Shaping a nanobody against chorismate mutase

Our target is a chorismate mutase from Burkholderiales, an enzyme of aromatic amino acid biosynthesis. The site lies mainly along its C-terminal helix, with a loop alongside.

Target sequence: MEDSELAALRIEIDKIDAHIVELLAQRFKITNQVGLLKAQKKLSVIDPEREARQAQRYAELANEFGMKPQVVQNLFRGIIDEVVSNHRVIAMQTAFQ

Starting nanobody, 118 residues: QVQLQESGGGLVQAGGSLRLSCAASGTILKIDVFGWYRQAPGKERELVAGITSSGFTVYADSVKSRFTISRDNAKNTVYLQMNSLKPEDTAVYYCAAILSRGSDELYWGQGTQVTVSS

Co-folded model of the target and the binder:
Amino acid sequence: MEDSELAALRIEIDKIDAHIVELLAQRFKITNQVGLLKAQKKLSVIDPEREARQAQRYAELANEFGMKPQVVQNLFRGIIDEVVSNHRVIAMQTAFQ
Amino acid sequence: QVQLQESGGGLVQAGGSLRLSCAASGTILKIDVFGWYRQAPGKERELVAGITSSGFTVYADSVKSRFTISRDNAKNTVYLQMNSLKPEDTAVYYCAAILSRGSDELYWGQGTQVTVSS
């Protein structure tokens, strides 16, 4: 039988995880719309100036919520890498149109 | 330097199925995106399907529900399962790839002919 105090904490973690996944899904829906717009306007998938501003914003958010900036930036790196991959495949739809 | 080699094309009757394969070789770090394109005589090359290394897919409206793209990351190979084939699917089918690092440049295979007879 799992310790009741530990079980309660794991339930709270599971609730938080569900909210994180929900917000990520919402973010990917919006970034997919960005990907389609960039493909239609023949803009580059990678935008270094935007990425630099995002990295600064993530560090600011980390400080605001009492997290280490590098931890937040590393987590978002994984998210942004997935977004770039999605944008690349979306861009294939317009490469020869 | 990446080389793409398609296989699995041929002649098939309408309503039939074919499975295309494309193997990537050469000095490969990682392939981010595979795609299948097709070009019929007198037509522009069009995307059929694309897939990321994590399995996110896109399909042309004309092939949605009939074609399935998949990949084997360990083998650097992409597949196209084509079901319920129609004469209008007749084309040369090309494998395409984008590497994980560097430019968004597409690398192309030589193409494989798919002919669907009525």
């Amino acid at each position: 039988m799992e310790d009741s105090e530990l079980a309660a904490l794991r339930i709270e973690i599971d609730k938080i995880d569900a909210h994180i996944v929900e917000l990520l899904a919402q973010r990917f829906k919006i970034t997919n719309q960005v990907g389609l717009l960039k493909a239609q306007k023949k803009l580059s998938v990678i935008d270094p100036e935007r990425e630099a501003r995002q990295a600064q914003r993530y560090a600011e958010l980390a400080n605001e919520f009492g997290m280490k900036p590098q931890v937040v930036q590393n987590l978002f790196r994984g998210i942004i890498d997935e977004v770039v991959s999605n944008h690349r495949v979306i861009a294939m739809q317009t490469a020869f149109q | 330097q990446v080389q793409l080699q398609e296989s699995g094309g041929g002649l098939v009757q309408a309503g039939g199925s074919l499975r295309l394969s494309c193997a990537a070789s050469g000095t490969i770090l990682k392939i981010d995106v595979f795609g299948w394109y097709r070009q019929a005589p007198g037509k522009e090359r069009e995307l059929v399907a694309g897939i990321t290394s994590s399995g996110f897919t896109v399909y042309a409206d004309s092939v949605k529900s009939r074609f399935t793209i998949s990949r084997d990351n360990a083998k650097n190979t992409v597949y196209l399962q084509m079901n319920s084939l129609k004469p209008e699917d007749t084309a040369v089918y090309y494998c395409a790839a984008i590497l994980s690092r560097g430019s968004d440049e597409l690398y192309w295979g030589q193409g494989t002919q798919v002919t669907v007879s009525s």

Every structure and outcome here comes from computation, and none from experiment. Numbering is sequential along each chain, not by an antibody scheme.

At the start, the binder's Val33, Thr52, Phe56 and Val58 gather around target Val89, while its Val33, Tyr37, Leu47 and Ile98 meet target Met92. Binder Asp32 and Asp104 form salt bridges with target Arg88. Mutations are always in the binder, and each variant is built on and compared with the working design, the best so far.

Is Asp32Gln + Ser54Gln + Val58Tyr harmful or helpful? Very harmful, the prediction says. Asp32 in CDR1 gives up the charge that pairs with target Arg88, Ser54 its hydroxyl bonded to target Glu82, and Val58 its compact fit against target Val89 and Gln93. The variant cannot be placed reliably, and we cannot divide the blame.

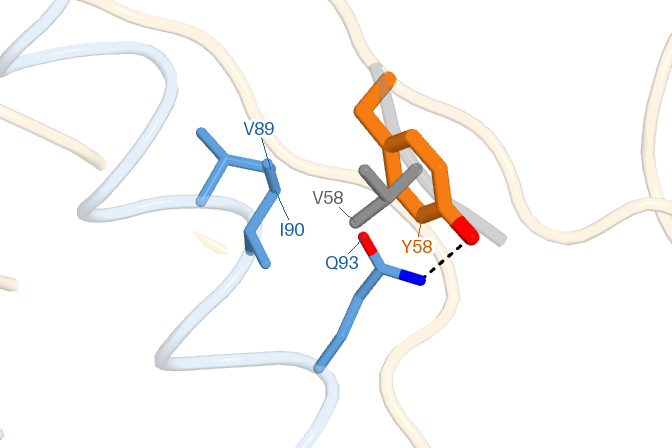
Val58Tyr beside target Val89, Ile90 and Gln93, with the old side chain gray, the new one orange and target residues blue. These views use one predicted model apiece and draw its polar contacts as dashes; some don't hold up in repeat predictions, and the text doesn't count them.

What is the net effect of Ile51Leu + Thr52Ser + Ser103Trp? A loss in predicted binding. Ile51 and Ser103 only graze the target, but Thr52 in CDR2 rests against target Ser85 and Val89. Losing its methyl group may loosen that fit, though there is no dependable structure to check.

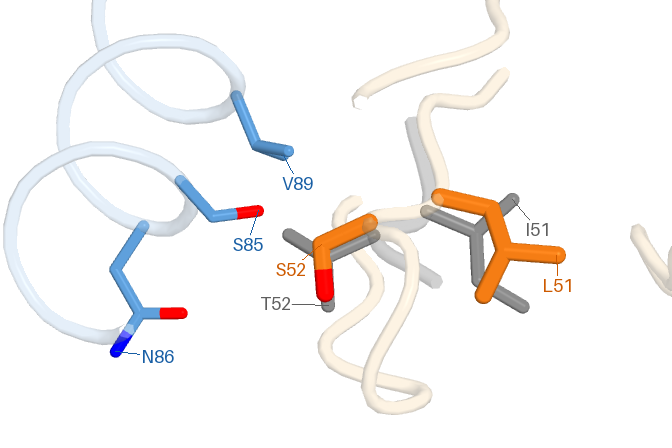
Thr52Ser and Ile51Leu with target Ser85, Asn86 and Val89.

What happens when the binder carries Thr52Asn? Predicted binding improves greatly. Asparagine keeps the packing against target Ser85 and Val89 and adds hydrogen bonds to target Ser85 and Asn86, while binder Phe56 now reaches target Asn32. An amide can both donate and accept hydrogen bonds, which probably suits this polar stretch of helix. This becomes the working design.

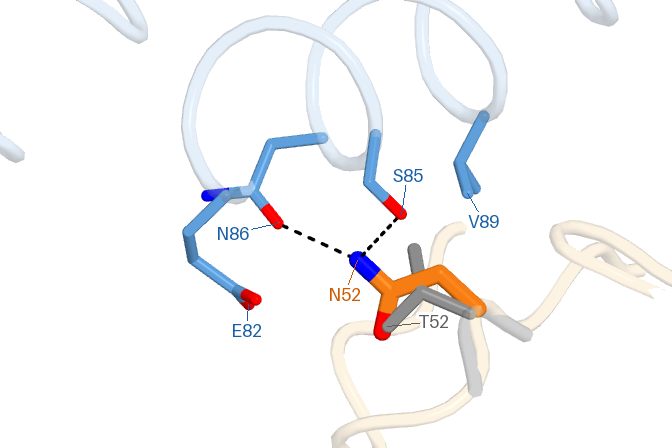
Thr52Asn with target Glu82, Ser85, Asn86 and Val89.

What verdict would you give Gly50Ile + Thr57Trp? Strongly unfavourable; modelled binding goes down, and no trustworthy pose emerges. Both original CDR2 residues brush target Val89, and Gly50 also lies by target Met92. Light contact need not mean spare room, so the added bulk may crowd the helix.

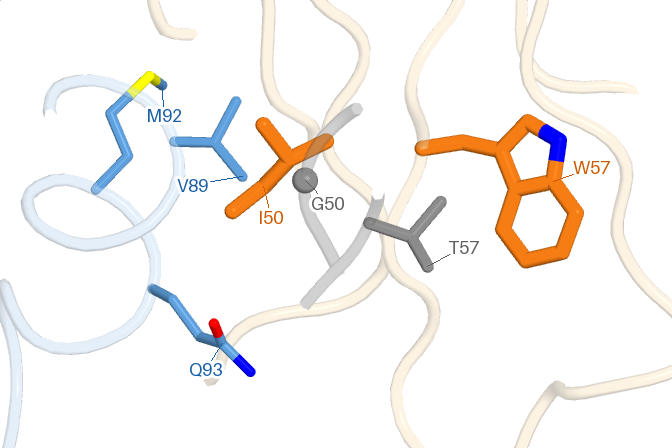
Gly50Ile and Thr57Trp with target Val89, Met92 and Gln93.

Does Gly35Leu + Ser54His + Val58Phe help or harm? It is predicted to harm badly. Larger residues replace a glycine beside target Met92, a serine bonded to target Glu82, and a valine against target Val89, Ile90 and Gln93. Crowding is plausible, but the variant's placement is too uncertain to show it.

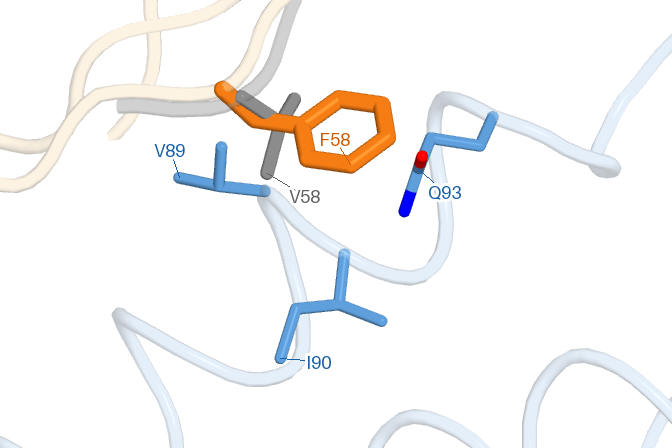
Val58Phe, laid onto the earlier design's pose, with target Val89, Ile90 and Gln93.

Where does Asn52Ser + Ser100Pro leave us on balance? With a large loss in computed binding and no reliable pose. Serine may be too short to bridge target Ser85 and Asn86 as Asn52 does. Ser100 hardly meets target Arg88, but proline restricts the backbone and could reshape CDR3.

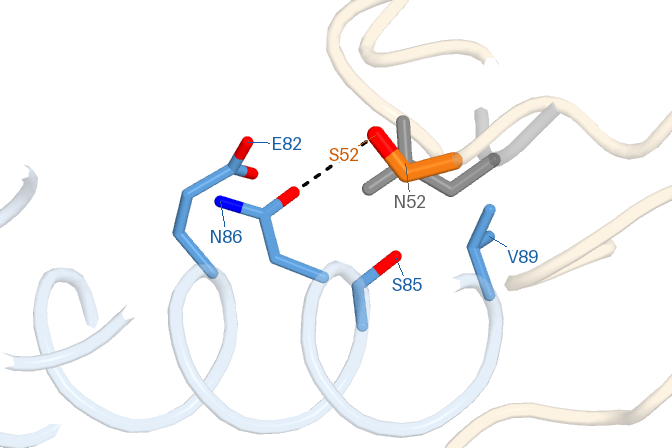
Asn52Ser with target Glu82, Ser85, Asn86 and Val89.

How does binding respond to Gly35Phe + Asn52Tyr + Ser100Trp? It is expected to deteriorate sharply. The amide bonded to target Ser85 and Asn86 disappears, and large rings replace small residues near target Met92 and Arg88. Either could matter, and no convincing complex is available to distinguish them.

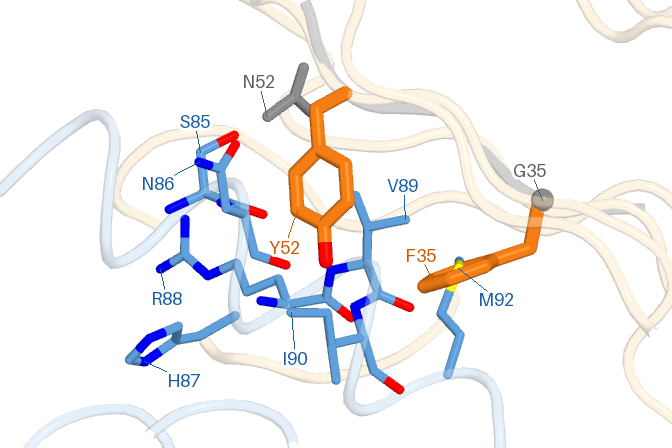
Asn52Tyr and Gly35Phe, laid onto the earlier design's pose, with target Ser85 through Ile90 and Met92.

How would you judge Gly35Ser + Thr57Ser? Very unfavourable; predicted binding falls. Ser35 only grazes target Met92, as glycine does, and Ser57 has no lasting contact, yet the binder shifts. Its Leu47, Val58 and Ala60 pick up target Phe96, while its Tyr37 loses a hydrogen bond to the target's Met92 backbone, its Val33 leaves target Val89 and its Leu47 leaves target Gln93. Perhaps even a small side chain at position 35 disturbs the seating, although that mutation is never tested alone.

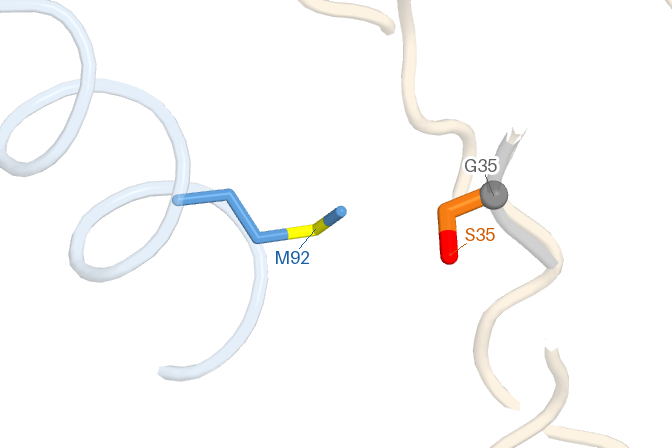
Gly35Ser with target Met92, the old binder laid onto the new pose.

Is Arg101Gln + Asp104Phe harmful or helpful? Helpful, by prediction. Position 104 in CDR3 trades its salt bridge with target Arg88 for packing against target Ala91, Met92 and Ala95, a nonpolar patch suited to a ring. The backbones of binder Gly102 and Ser103 now hydrogen-bond to target Arg88, possibly compensating for the lost charge pair. Gln101 just brushes that arginine, where Arg101 has no stable contact. We cannot separate the two mutations, and both enter the working design.

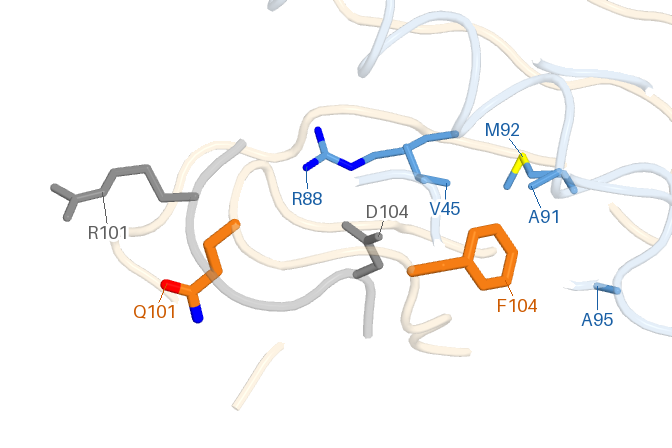
Asp104Phe and Arg101Gln with target Val45, Arg88, Ala91, Met92 and Ala95.

What is the net effect of Ser53Arg + Thr57Ile + Ser103Asn? A gain in modelled binding. Asn103 keeps serine's hydrogen bonds to target Ser44 and, through its backbone, target Arg88. It also nestles against target Ser44 and bonds to the backbone of target Val45 and Ile46, although binder Val33 loses contact with target Arg88. The longer amide seems to suit the loop, but positions 53 and 57, without steady contacts before or after, could contribute indirectly. All three mutations are carried forward.

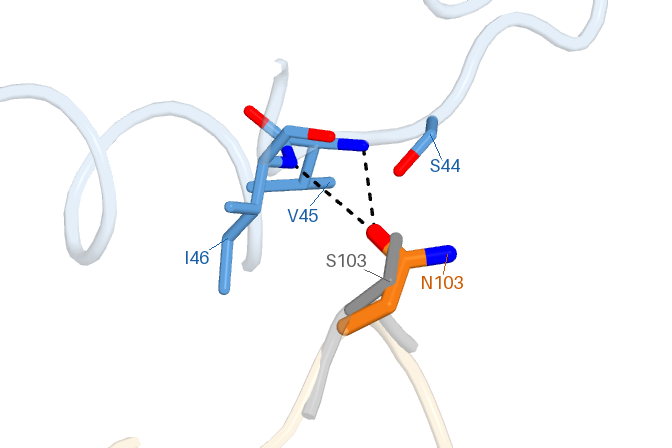
Ser103Asn with target Ser44, Val45 and Ile46.

What happens with Phe56Ile + Ser100Gln + Leu106Tyr? Computed binding deteriorates greatly. The Phe56 ring spans target Asn32, Asn86, Val89 and Ile90, of which isoleucine retains only Val89. Gln100 stays marginal. Tyr106 gains packing against target Phe96 and other contacts appear, but hydrogen bonds from binder Gly102 to target Arg88 and binder Asn103 to target Ser44 vanish. The gains apparently cannot repay the losses.

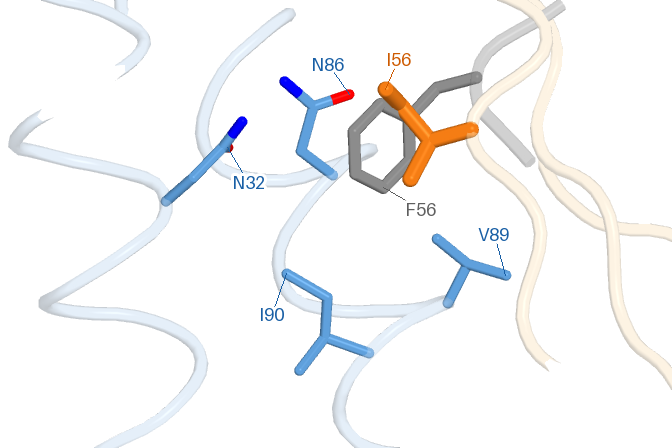
Phe56Ile with target Asn32, Asn86, Val89 and Ile90.

What is your verdict on Phe56Leu + Val58Trp? Strongly unfavourable; expected binding goes down. Leu56 holds only target Asn86, and Trp58, despite its size, only target Gln93. Both let go of target Val89, suggesting that shape matters here beyond simply being hydrophobic.

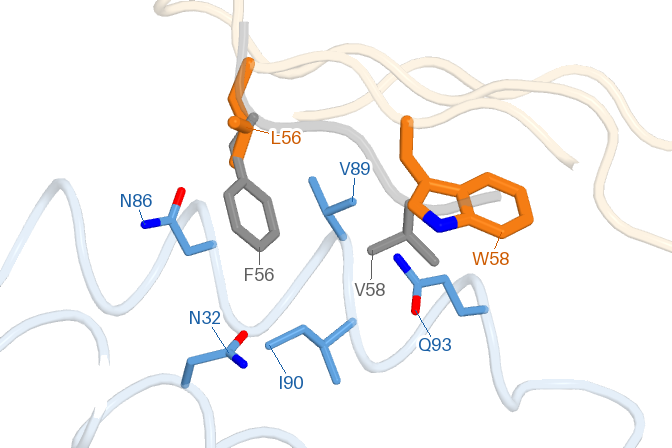
Phe56Leu and Val58Trp with target Asn32, Asn86, Val89, Ile90 and Gln93.

Would Gly50Leu + Ile98Pro help or harm? The prediction is severe harm, with no settled pose. Leucine adds bulk where glycine skims target Val89 and Met92, echoing the earlier isoleucine there. Proline replaces a side chain lying against target Arg88 and might also distort the base of CDR3.

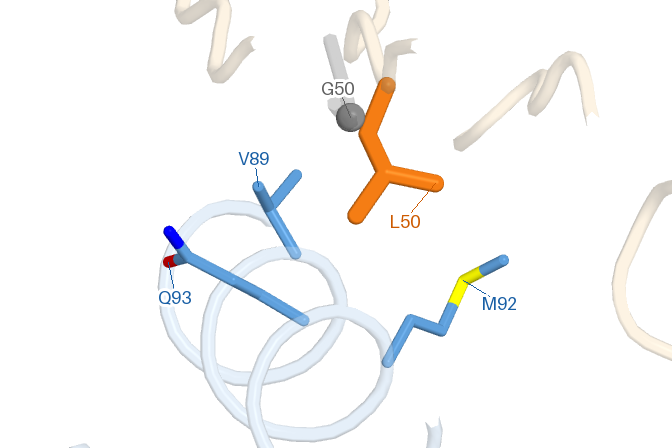
Gly50Leu with target Val89, Met92 and Gln93.

What does Val33Phe + Ser54Thr do overall? It brings a large predicted loss. Val33 already fits against target Val89 and Met92, where a ring may be too big. Threonine keeps a hydroxyl, but its branch could disturb the bond to target Glu82. Without a credible pose, both ideas remain guesses.

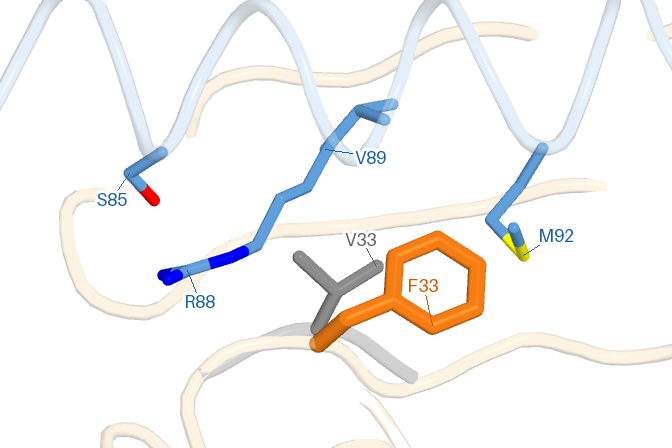
Val33Phe with target Ser85, Arg88, Val89 and Met92.

What becomes of binding with Asn52Thr + Ile57Thr? It is predicted to weaken. Thr52 lies against target Ser85 and Val89 but lacks the hydrogen bonds to target Ser85 and Asn86, while position 57 has no consistent contact either way. This agrees with the earlier single mutation at position 52.

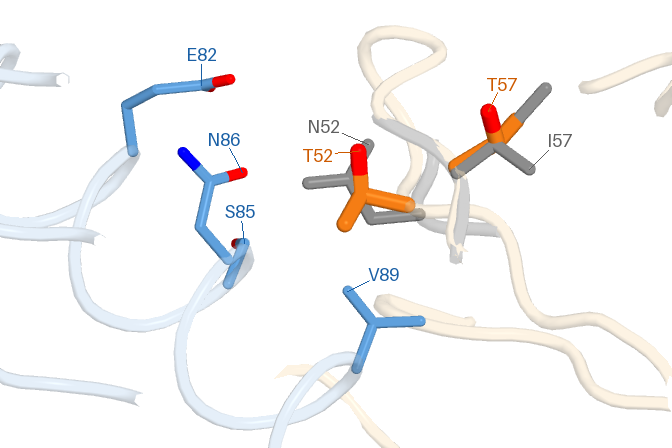
Asn52Thr and Ile57Thr with target Glu82, Ser85, Asn86 and Val89.

How would you rate Ile98Tyr + Asn103Met? Very unfavourable; modelled binding drops. Where Ile98 presses against target Arg88, tyrosine merely skims it and target Met92. Methionine lacks the amide that grips the target loop and makes no stable contact at all. Binder Phe104 also slips off target Met92 and Ala95, suggesting a wider disturbance of CDR3.

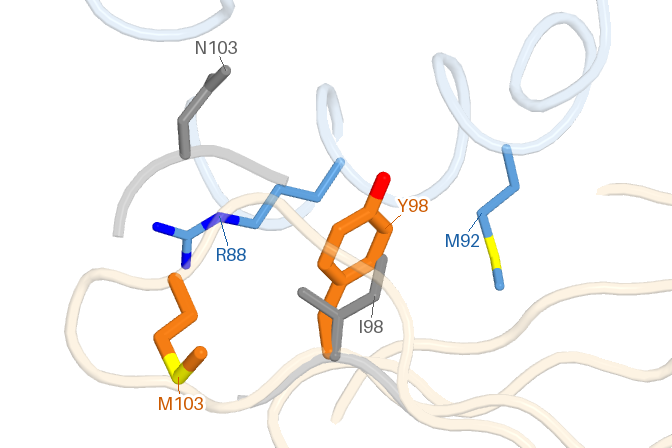
Asn103Met and Ile98Tyr with target Arg88 and Met92, the old binder laid onto the new pose.

The best design therefore carries Thr52Asn + Ser53Arg + Thr57Ile + Arg101Gln + Ser103Asn + Asp104Phe. It is predicted to bind far better than the start, with a confidently modelled interface.

Its sequence: QVQLQESGGGLVQAGGSLRLSCAASGTILKIDVFGWYRQAPGKERELVAGINRSGFIVYADSVKSRFTISRDNAKNTVYLQMNSLKPEDTAVYYCAAILSQGNFELYWGQGTQVTVSS

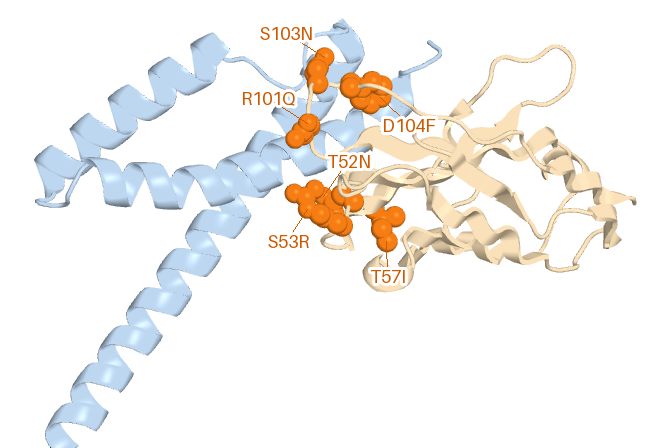
The whole final complex, target pale blue and binder pale orange, with side chains that differ from the start as orange spheres.

So what does this target want? The predictions favour a close-fitting nonpolar core: compact Val33 and Val58 and aromatic Phe56 around target Val89, and a ring at binder position 104 over target Ala91, Met92 and Ala95. The binder's framework Tyr37, Arg45, Leu47 and Trp108 together cover target Met92, Gln93 and Phe96.

Around that core they favour short polar groups: Asn52 for target Ser85 and Asn86, the only mutation tested alone, Ser54 for target Glu82, and Asn103 for the target loop. Target Arg88 is held by the binder's acidic Asp32, aliphatic Ile98 and CDR3 backbone.

They disfavour variants that fill in binder Gly35 or Gly50, put rings at 33 or 58, remove the ring at 56, drop the amides at 52 or 103, or introduce proline into CDR3. Most of these warnings rest on combined mutations, so they are less certain for any one position.